Designing a minibinder against a bacterial PARP catalytic domain-containing protein

The site on this bacterial PARP catalytic domain-containing protein posed a problem of mixed chemistry. Its strands carried aromatic and aliphatic side chains alongside arginines, and its loops presented lysines, small polar residues and backbone groups. A binder had to cover the nonpolar surface while finding partners for the polar groups it took away from water.

Target sequence: MSTYELIKFAIQNKKQITAVYKGYYREMCPHAIGTKNGREQALFYQFGGNTSSGPVNPNSPNNWRCLRLADLEDVQSRDGEWHTAHNHSQAQTCIDHIDCEVK

Starting binder sequence: GMKSIIERLEKVDLTDFVAVQEILDEGFELAKKEPQYKEALEKVATYAVKAAVAGSKKELEKYKKEYKKYVKEFKKVYKENN

Predicted starting complex, target first:
């Protein structure tokens, strides 16, 4: 199963994704996947792991990440609590051609 | 350096969330050794994220204005320290 299909499946089933992105281990809930300017990208809510600014503050409305699939490493899906924020909306700045979005 | 980060934040297309995140990530890496900029950078990042996931065109324009305000504040902090 490709990284793209794994993330799409996780969106459809509200599964968590763990991955390394730009050197940081991240625990995330994928909310949308598609392309922007031909690049495969996905919108994630990061609830755990690390970022360049330090450890993640859980439940923050500022934990949205737009990640290029090409830069994701060690991608795995798992069952777990679904994490989101009240300010979830359209992924237009992350994705211009949405293939799948959480309902 | 941090001056380059500010200049890139002023020019970046806010509708390209990956591009904005890349600049912010580089800024936060630099801020590990220059903690005087962390708070200003966090405020810019807050409104970049809010703009990226805005639920309406009206919200998007509001958060773009806030983003620009805090980039200007960041630039002031830079000038005060240089």
């Amino acid at each position: 199963m490709s990284t793209y299909e794994l993330i799409k499946f996780a969106i459809q089933n509200k599964k968590q994704i763990t991955a390394v992105y730009k050197g940081y281990y991240r625990e995330m809930c994928p909310h949308a996947i598609g392309t922007k300017n031909g690049r495969e990208q996905a919108l994630f809510y990061q609830f755990g792991g690390n970022t360049s600014s330090g450890p993640v503050n859980p439940n923050s409305p500022n934990n949205w990440r737009c990640l290029r699939l090409a830069d994701l490493e060690d991608v795995q899906s798992r069952d777990g609590e679904w994490h989101t924020a009240h300010n979830h909306s359209q992924a237009q700045t992350c994705i211009d051609h949405i293939d799948c979005e959480v309902k | 350096g941090m001056k380059s980060i500010i200049e890139r934040l002023e020019k970046v297309d806010l509708t390209d969330f990956v591009a904005v995140q890349e600049i912010l990530d580089e800024g936060f890496e630099l801020a590990k050794k220059e903690p005087q900029y962390k708070e200003a950078l966090e405020k810019v990042a807050t409104y970049a994220v809010k703009a990226a996931v805005a639920g309406s065109k009206k919200e998007l324009e509001k958060y773009k204005k806030e983003y620009k305000k805090y980039v200007k504040e960041f630039k002031k902090v830079y000038k005060e320290n240089n």

All structures here were predicted, and every binding outcome was computed from their interfaces rather than measured. In the starting model, the 82-residue binder met the target through helix 2, helix 3 and neighbouring loops. Each variant carried one edit and was compared with the reference, meaning the best design up to that point, initially the starting sequence.

1. The F17L variant showed a large loss in predicted binding relative to the reference. On binder helix 2, F17 had rested against target W64, R65, C66, T93 and C94, and its backbone had hydrogen-bonded to that of T93. Leucine kept only C66. Binder Q21 also lost target R65, and binder A52 its bond to T93, although binder E22 gained a salt bridge with target K22. Leucine probably gave up the ring's coverage without offering anything in its place.

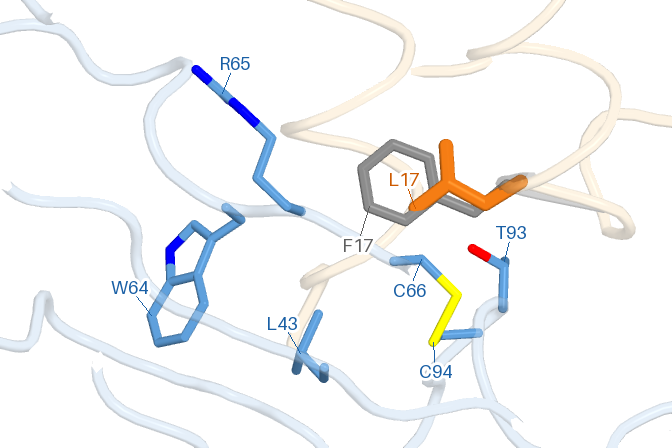
F17L is shown with the old side chain in gray, the new one in orange and target residues, including W64, C66 and T93, in blue. Throughout, dashed lines are the polar contacts of just the one model drawn; the text goes by what most predictions agree on, which may be fewer bonds.

2. Adding V49P to the binder made essentially no difference to predicted binding, and the edit was not kept. Proline, on helix 3, touched target N62 and W64 as valine had. Elsewhere, losses and gains may have cancelled: binder F17 lost its W64 contact and its backbone bond to target T93, for example, while binder A51 gained a backbone bond to T93 and binder E22 paired with target K22.

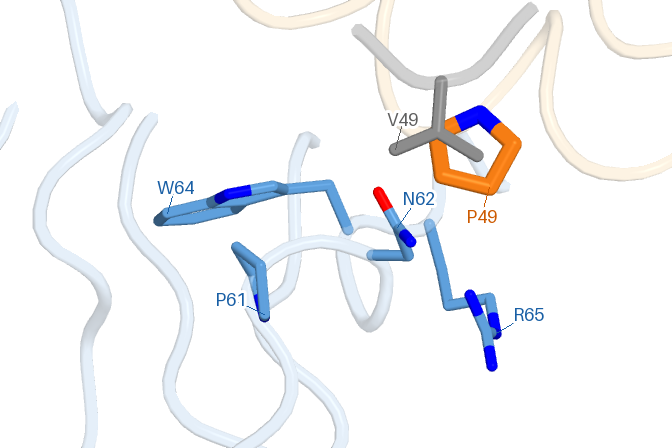
V49P is shown beside target P61, N62, W64 and R65.

3. When A52D was modeled, the complex was greatly destabilized. A52, on binder helix 3, had hydrogen-bonded to target T93 through its backbone. The variant could not be placed reliably, so its contacts were unknown. A close backbone approach may have left little room for a larger side chain.

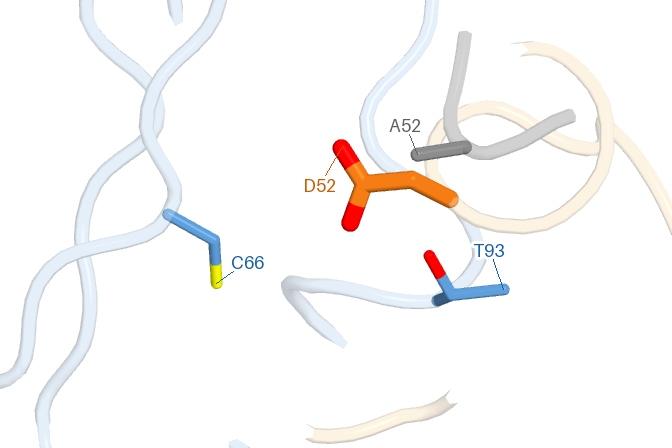
A52D is shown with target C66 and T93.

4. For D16Y, predicted binding fell far below that of the reference. D16, in the loop before binder helix 2, had formed a salt bridge with target R39. Neutral, bulky tyrosine could not supply that charge pairing, a plausible cause of the loss, though the model gave no dependable arrangement in which to check it.

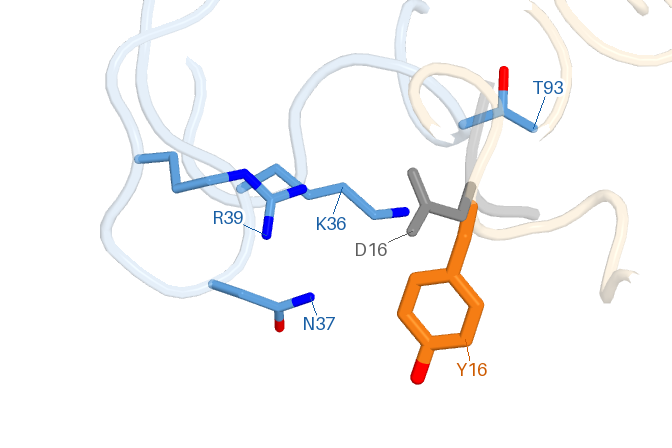
D16Y is laid onto the earlier design's pose, near target K36, N37, R39 and T93.

5. Adding A52Q was predicted to make binding much weaker. The alanine's backbone bond to target T93 again gave way to an uncertain placement of the binder. Since neutral glutamine fared poorly as aspartate had, size seemed a better explanation than charge alone.

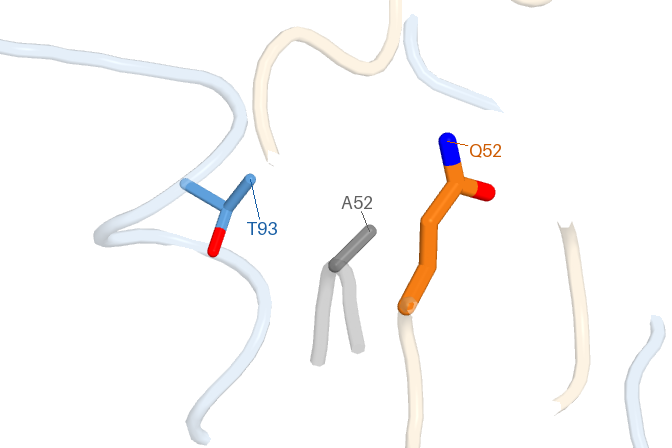
A52Q is shown next to target T93.

6. When Q21E was modeled, the complex lost much of its stability. Q21, on binder helix 2, had lain against target R65 and C66 and hydrogen-bonded to the C66 backbone. No trustworthy geometry emerged for glutamate. It had nearly the same shape but lacked the amide's hydrogen-bond donor, which suggested that the neutral amide mattered more than any attraction to the nearby arginine.

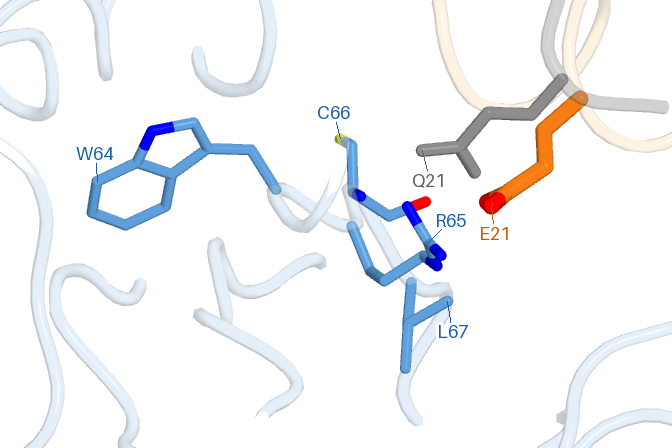
Q21E is shown with target W64, R65, C66 and L67.

7. The D25N variant gave a loss in predicted binding. On binder helix 2, D25 had both hydrogen-bonded to target S52 and nestled against it, whereas asparagine retained only the bond. The looser fit may have been responsible, as may the exchange of a carboxylate for an amide, generally a weaker hydrogen-bond acceptor.

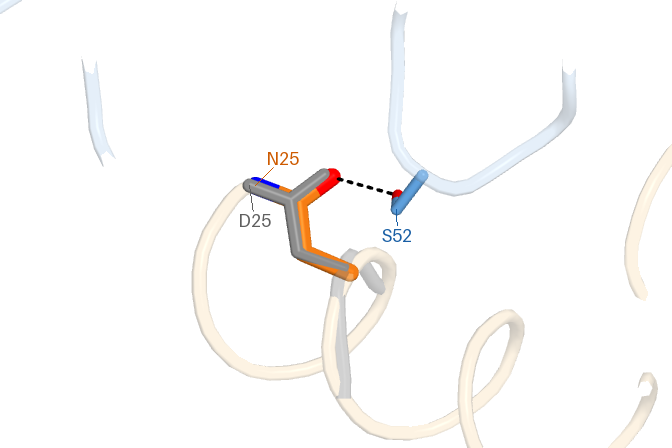
D25N is shown beside target S52.

8. Adding F17Y weakened predicted binding. Tyrosine touched only target C66, giving up phenylalanine's contacts with W64, R65, T93 and C94, and a salt bridge between binder E22 and target K22 did not make up the difference. The added hydroxyl found no target partner and may have made the side chain too long to settle as before.

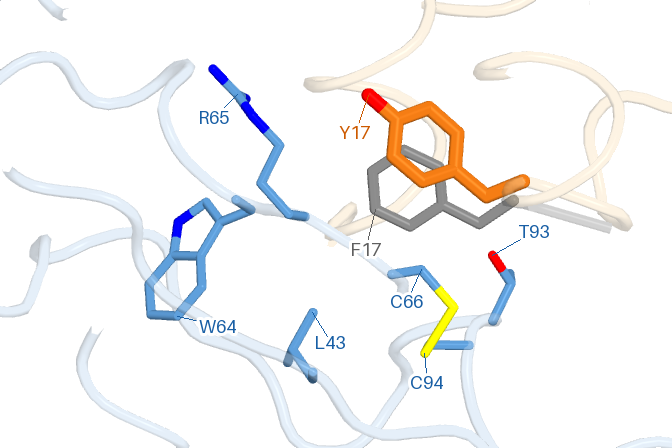
F17Y is shown among target W64, R65, C66, T93 and C94.

9. When D25V was modeled, the complex was strongly destabilized. Valine's side chain could not reproduce aspartate's hydrogen bond to target S52, and the binder's position became uncertain. The milder loss with asparagine suggested that a polar group was valuable here, although valine's poor fit to helices could also have contributed.

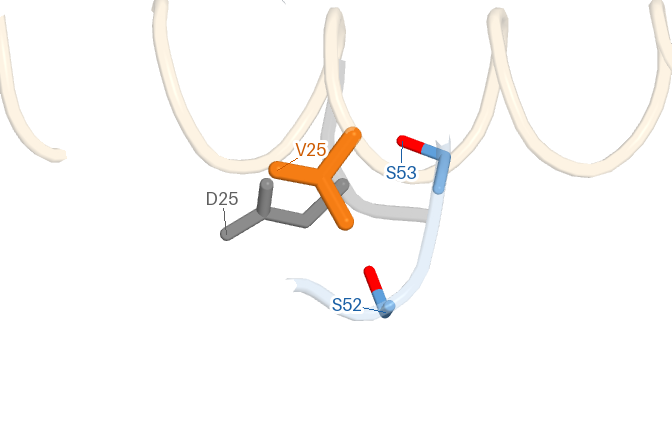
D25V is shown with target S52 and S53.

10. For V49L, the result was a large drop in predicted binding. Binder V49 had fitted against target N62 and W64, but the leucine variant yielded no reliable docking arrangement. Because compact proline had been tolerated, leucine's extra reach was the likely difficulty, despite the conservative look of the edit.

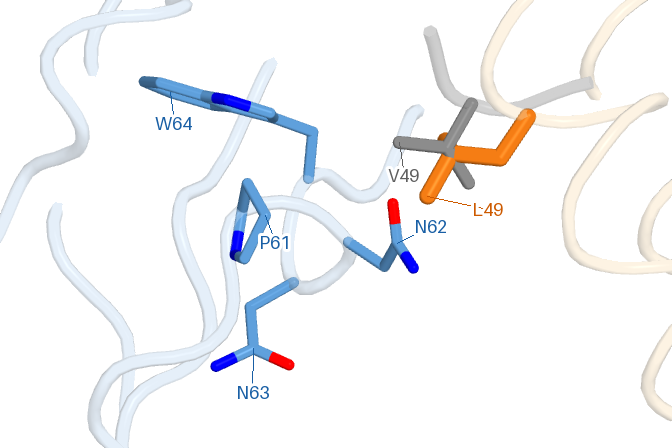
V49L is shown near target P61, N62, N63 and W64.

11. Adding D25Y was expected to make binding weaker. Tyrosine left target S52 and leaned on target K22 instead. That substitute contact may explain why it cost less than valine, but no replacement tried at binder position 25 matched the short, charged aspartate.

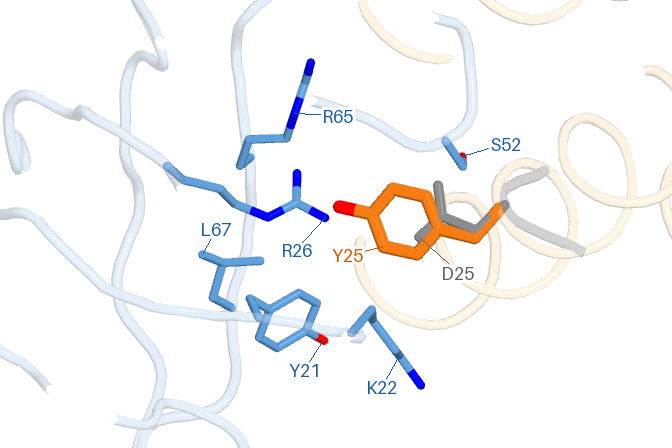
D25Y is shown with target residues including Y21, K22 and S52.

12. When F28G was modeled, the complex was destabilized. F28, on binder helix 2, had covered target loop residues S52 and S53, which glycine scarcely reached. Removing the side chain probably cost useful contact surface, and glycine's flexibility may also have loosened the helix.

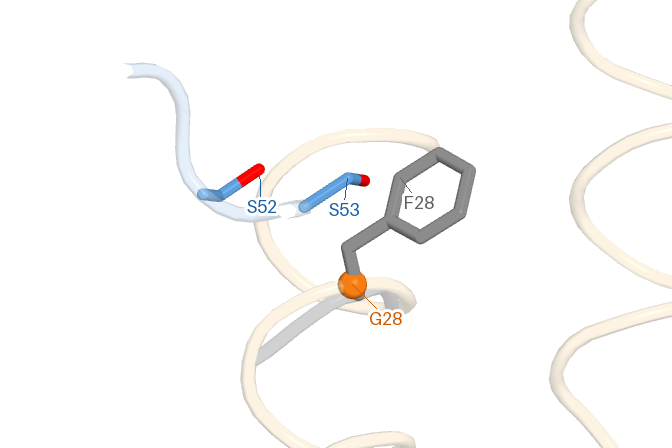
F28G is shown opposite target S52 and S53.

13. The F17N variant showed a gain in predicted binding and became the reference. Asparagine gave up target W64 and R65 but stayed against C66 and T93, hydrogen-bonding to T93 and the backbone of C94. A short amide apparently suited these polar loop groups better than a ring did. Elsewhere, binder T15, V18 and E22 gained contacts with target T93, Q41 and K22, respectively, while binder Q21 lost target R65, and binder A52 and V53 lost backbone bonds to target T93 and S89. The E22 salt bridge had also appeared in losing variants, so it was unlikely to explain the gain alone.

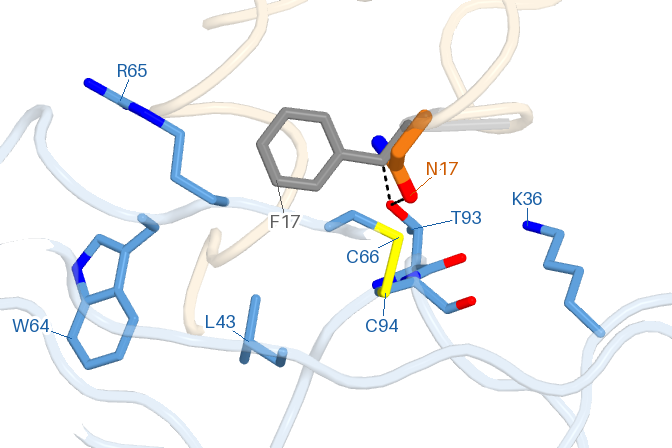
F17N is shown with target residues including W64, C66, T93 and C94.

14. Adding E22Y was predicted to make binding tighter, and it joined F17N in the reference. On binder helix 2, E22 had paired with target K22 but also sat near the like charge of target D71. Tyrosine lay against both and hydrogen-bonded to D71. Relief of that repulsion, together with the new contacts, probably outweighed the lost salt bridge. Binder D25 also gained a hydrogen bond to target Y21 while sitting less snugly against target S52.

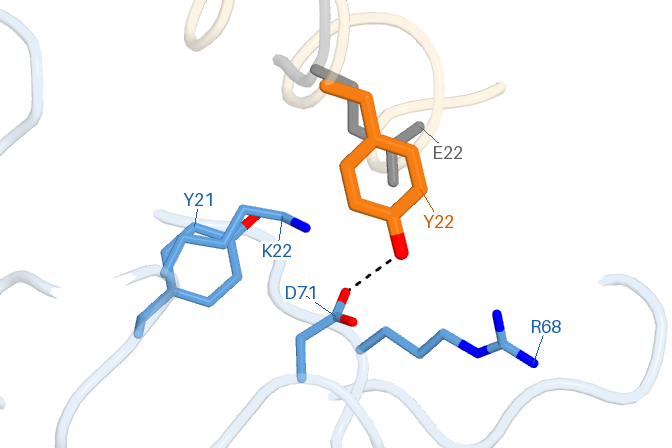
E22Y is shown among target Y21, K22, R68 and D71.

15. When N17L was modeled on this new reference, the complex was greatly destabilized. Leucine touched target C66, T93 and C94 but made neither of asparagine's hydrogen bonds. Binder T15 also lost T93, and binder D25 its bond to target Y21. As the two side chains were similar in size, the comparison pointed to hydrogen bonding as the source of asparagine's advantage.

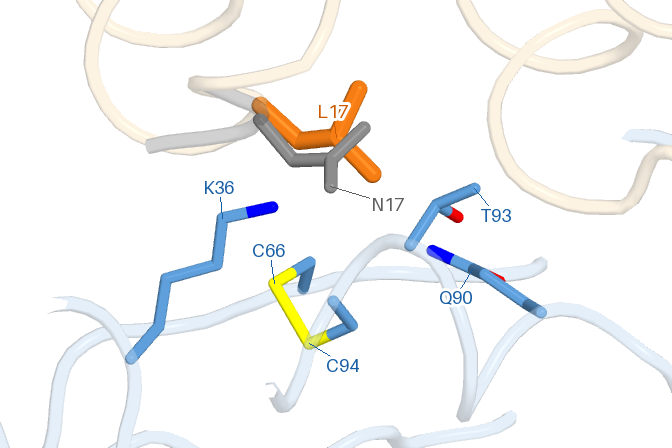
N17L is shown with target K36, C66, Q90, T93 and C94.

16. For V53I, predicted binding fell below that of the reference. On binder helix 3, isoleucine preserved valine's contacts with target L43 and W64 and reached target N87 as well, but binder N17 no longer fitted closely against target T93. The added bulk may have shifted the binder enough to disturb a more valuable contact.

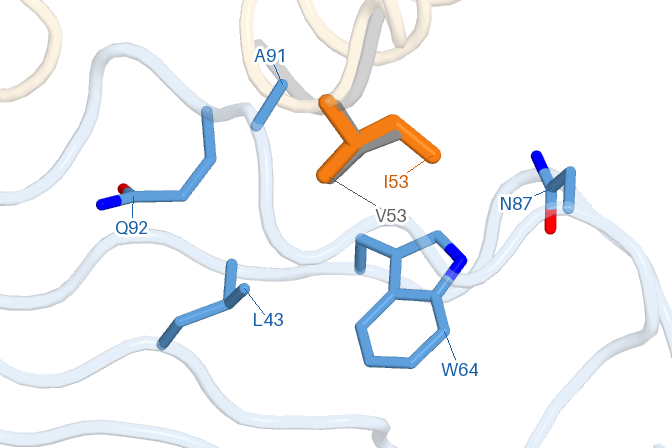
V53I is shown near target L43, W64, N87, A91 and Q92.

17. Adding F28N left predicted binding about the same, so the reference kept phenylalanine. Asparagine still covered target S52 and S53 and added a hydrogen bond to S52. Taken with the glycine result, this suggested that binder position 28 needed a side chain able to reach the serines, though not necessarily an aromatic one.

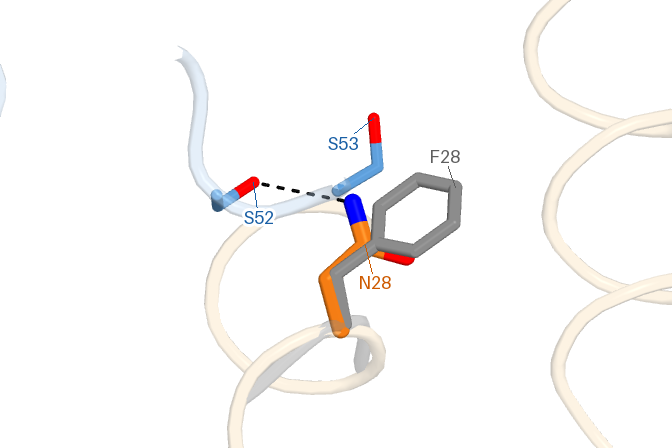
F28N is shown beside target S52 and S53.

The best design overall was variant 14, which carried F17N and E22Y. Its predicted binding was far better than that of the starting design, and its interface was modeled with confidence. In that model, the backbone of binder A52 again hydrogen-bonded to target T93, which binder L60 on helix 4 also touched.

Final binder sequence: GMKSIIERLEKVDLTDNVAVQYILDEGFELAKKEPQYKEALEKVATYAVKAAVAGSKKELEKYKKEYKKYVKEFKKVYKENN

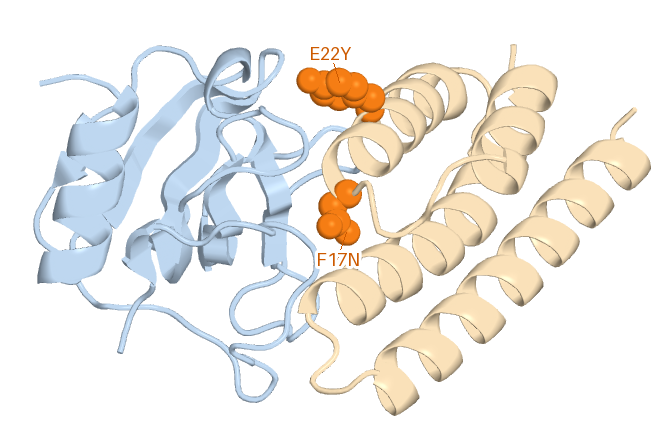
The whole final complex is shown with the target in pale blue, the binder in pale orange and the side chains that differ from the start as orange spheres.

Against this target, the predictions favored well-placed polar groups along binder helix 2. Position 17 did best with asparagine, bonded to target T93 and the C94 backbone, and position 22 with tyrosine, spanning the opposite charges of target K22 and D71. They also favored keeping binder Q21 against the backbone of target C66, binder D25 between target Y21 and S52, and binder D16 paired with target R39. At binder position 28, either phenylalanine or asparagine served to cover target S52 and S53.

On binder helix 3, the predictions favored compact side chains: alanine at 52 beside target T93, valine or proline at 49 against target N62 and W64, and valine at 53 against target L43 and W64. They argued against enlarging any of these, even by one carbon at 49 or 53. The other choices they disfavored in the binder were leucine or tyrosine at 17, glutamate at 21, glycine at 28, and giving up the carboxylate at 16 or 25.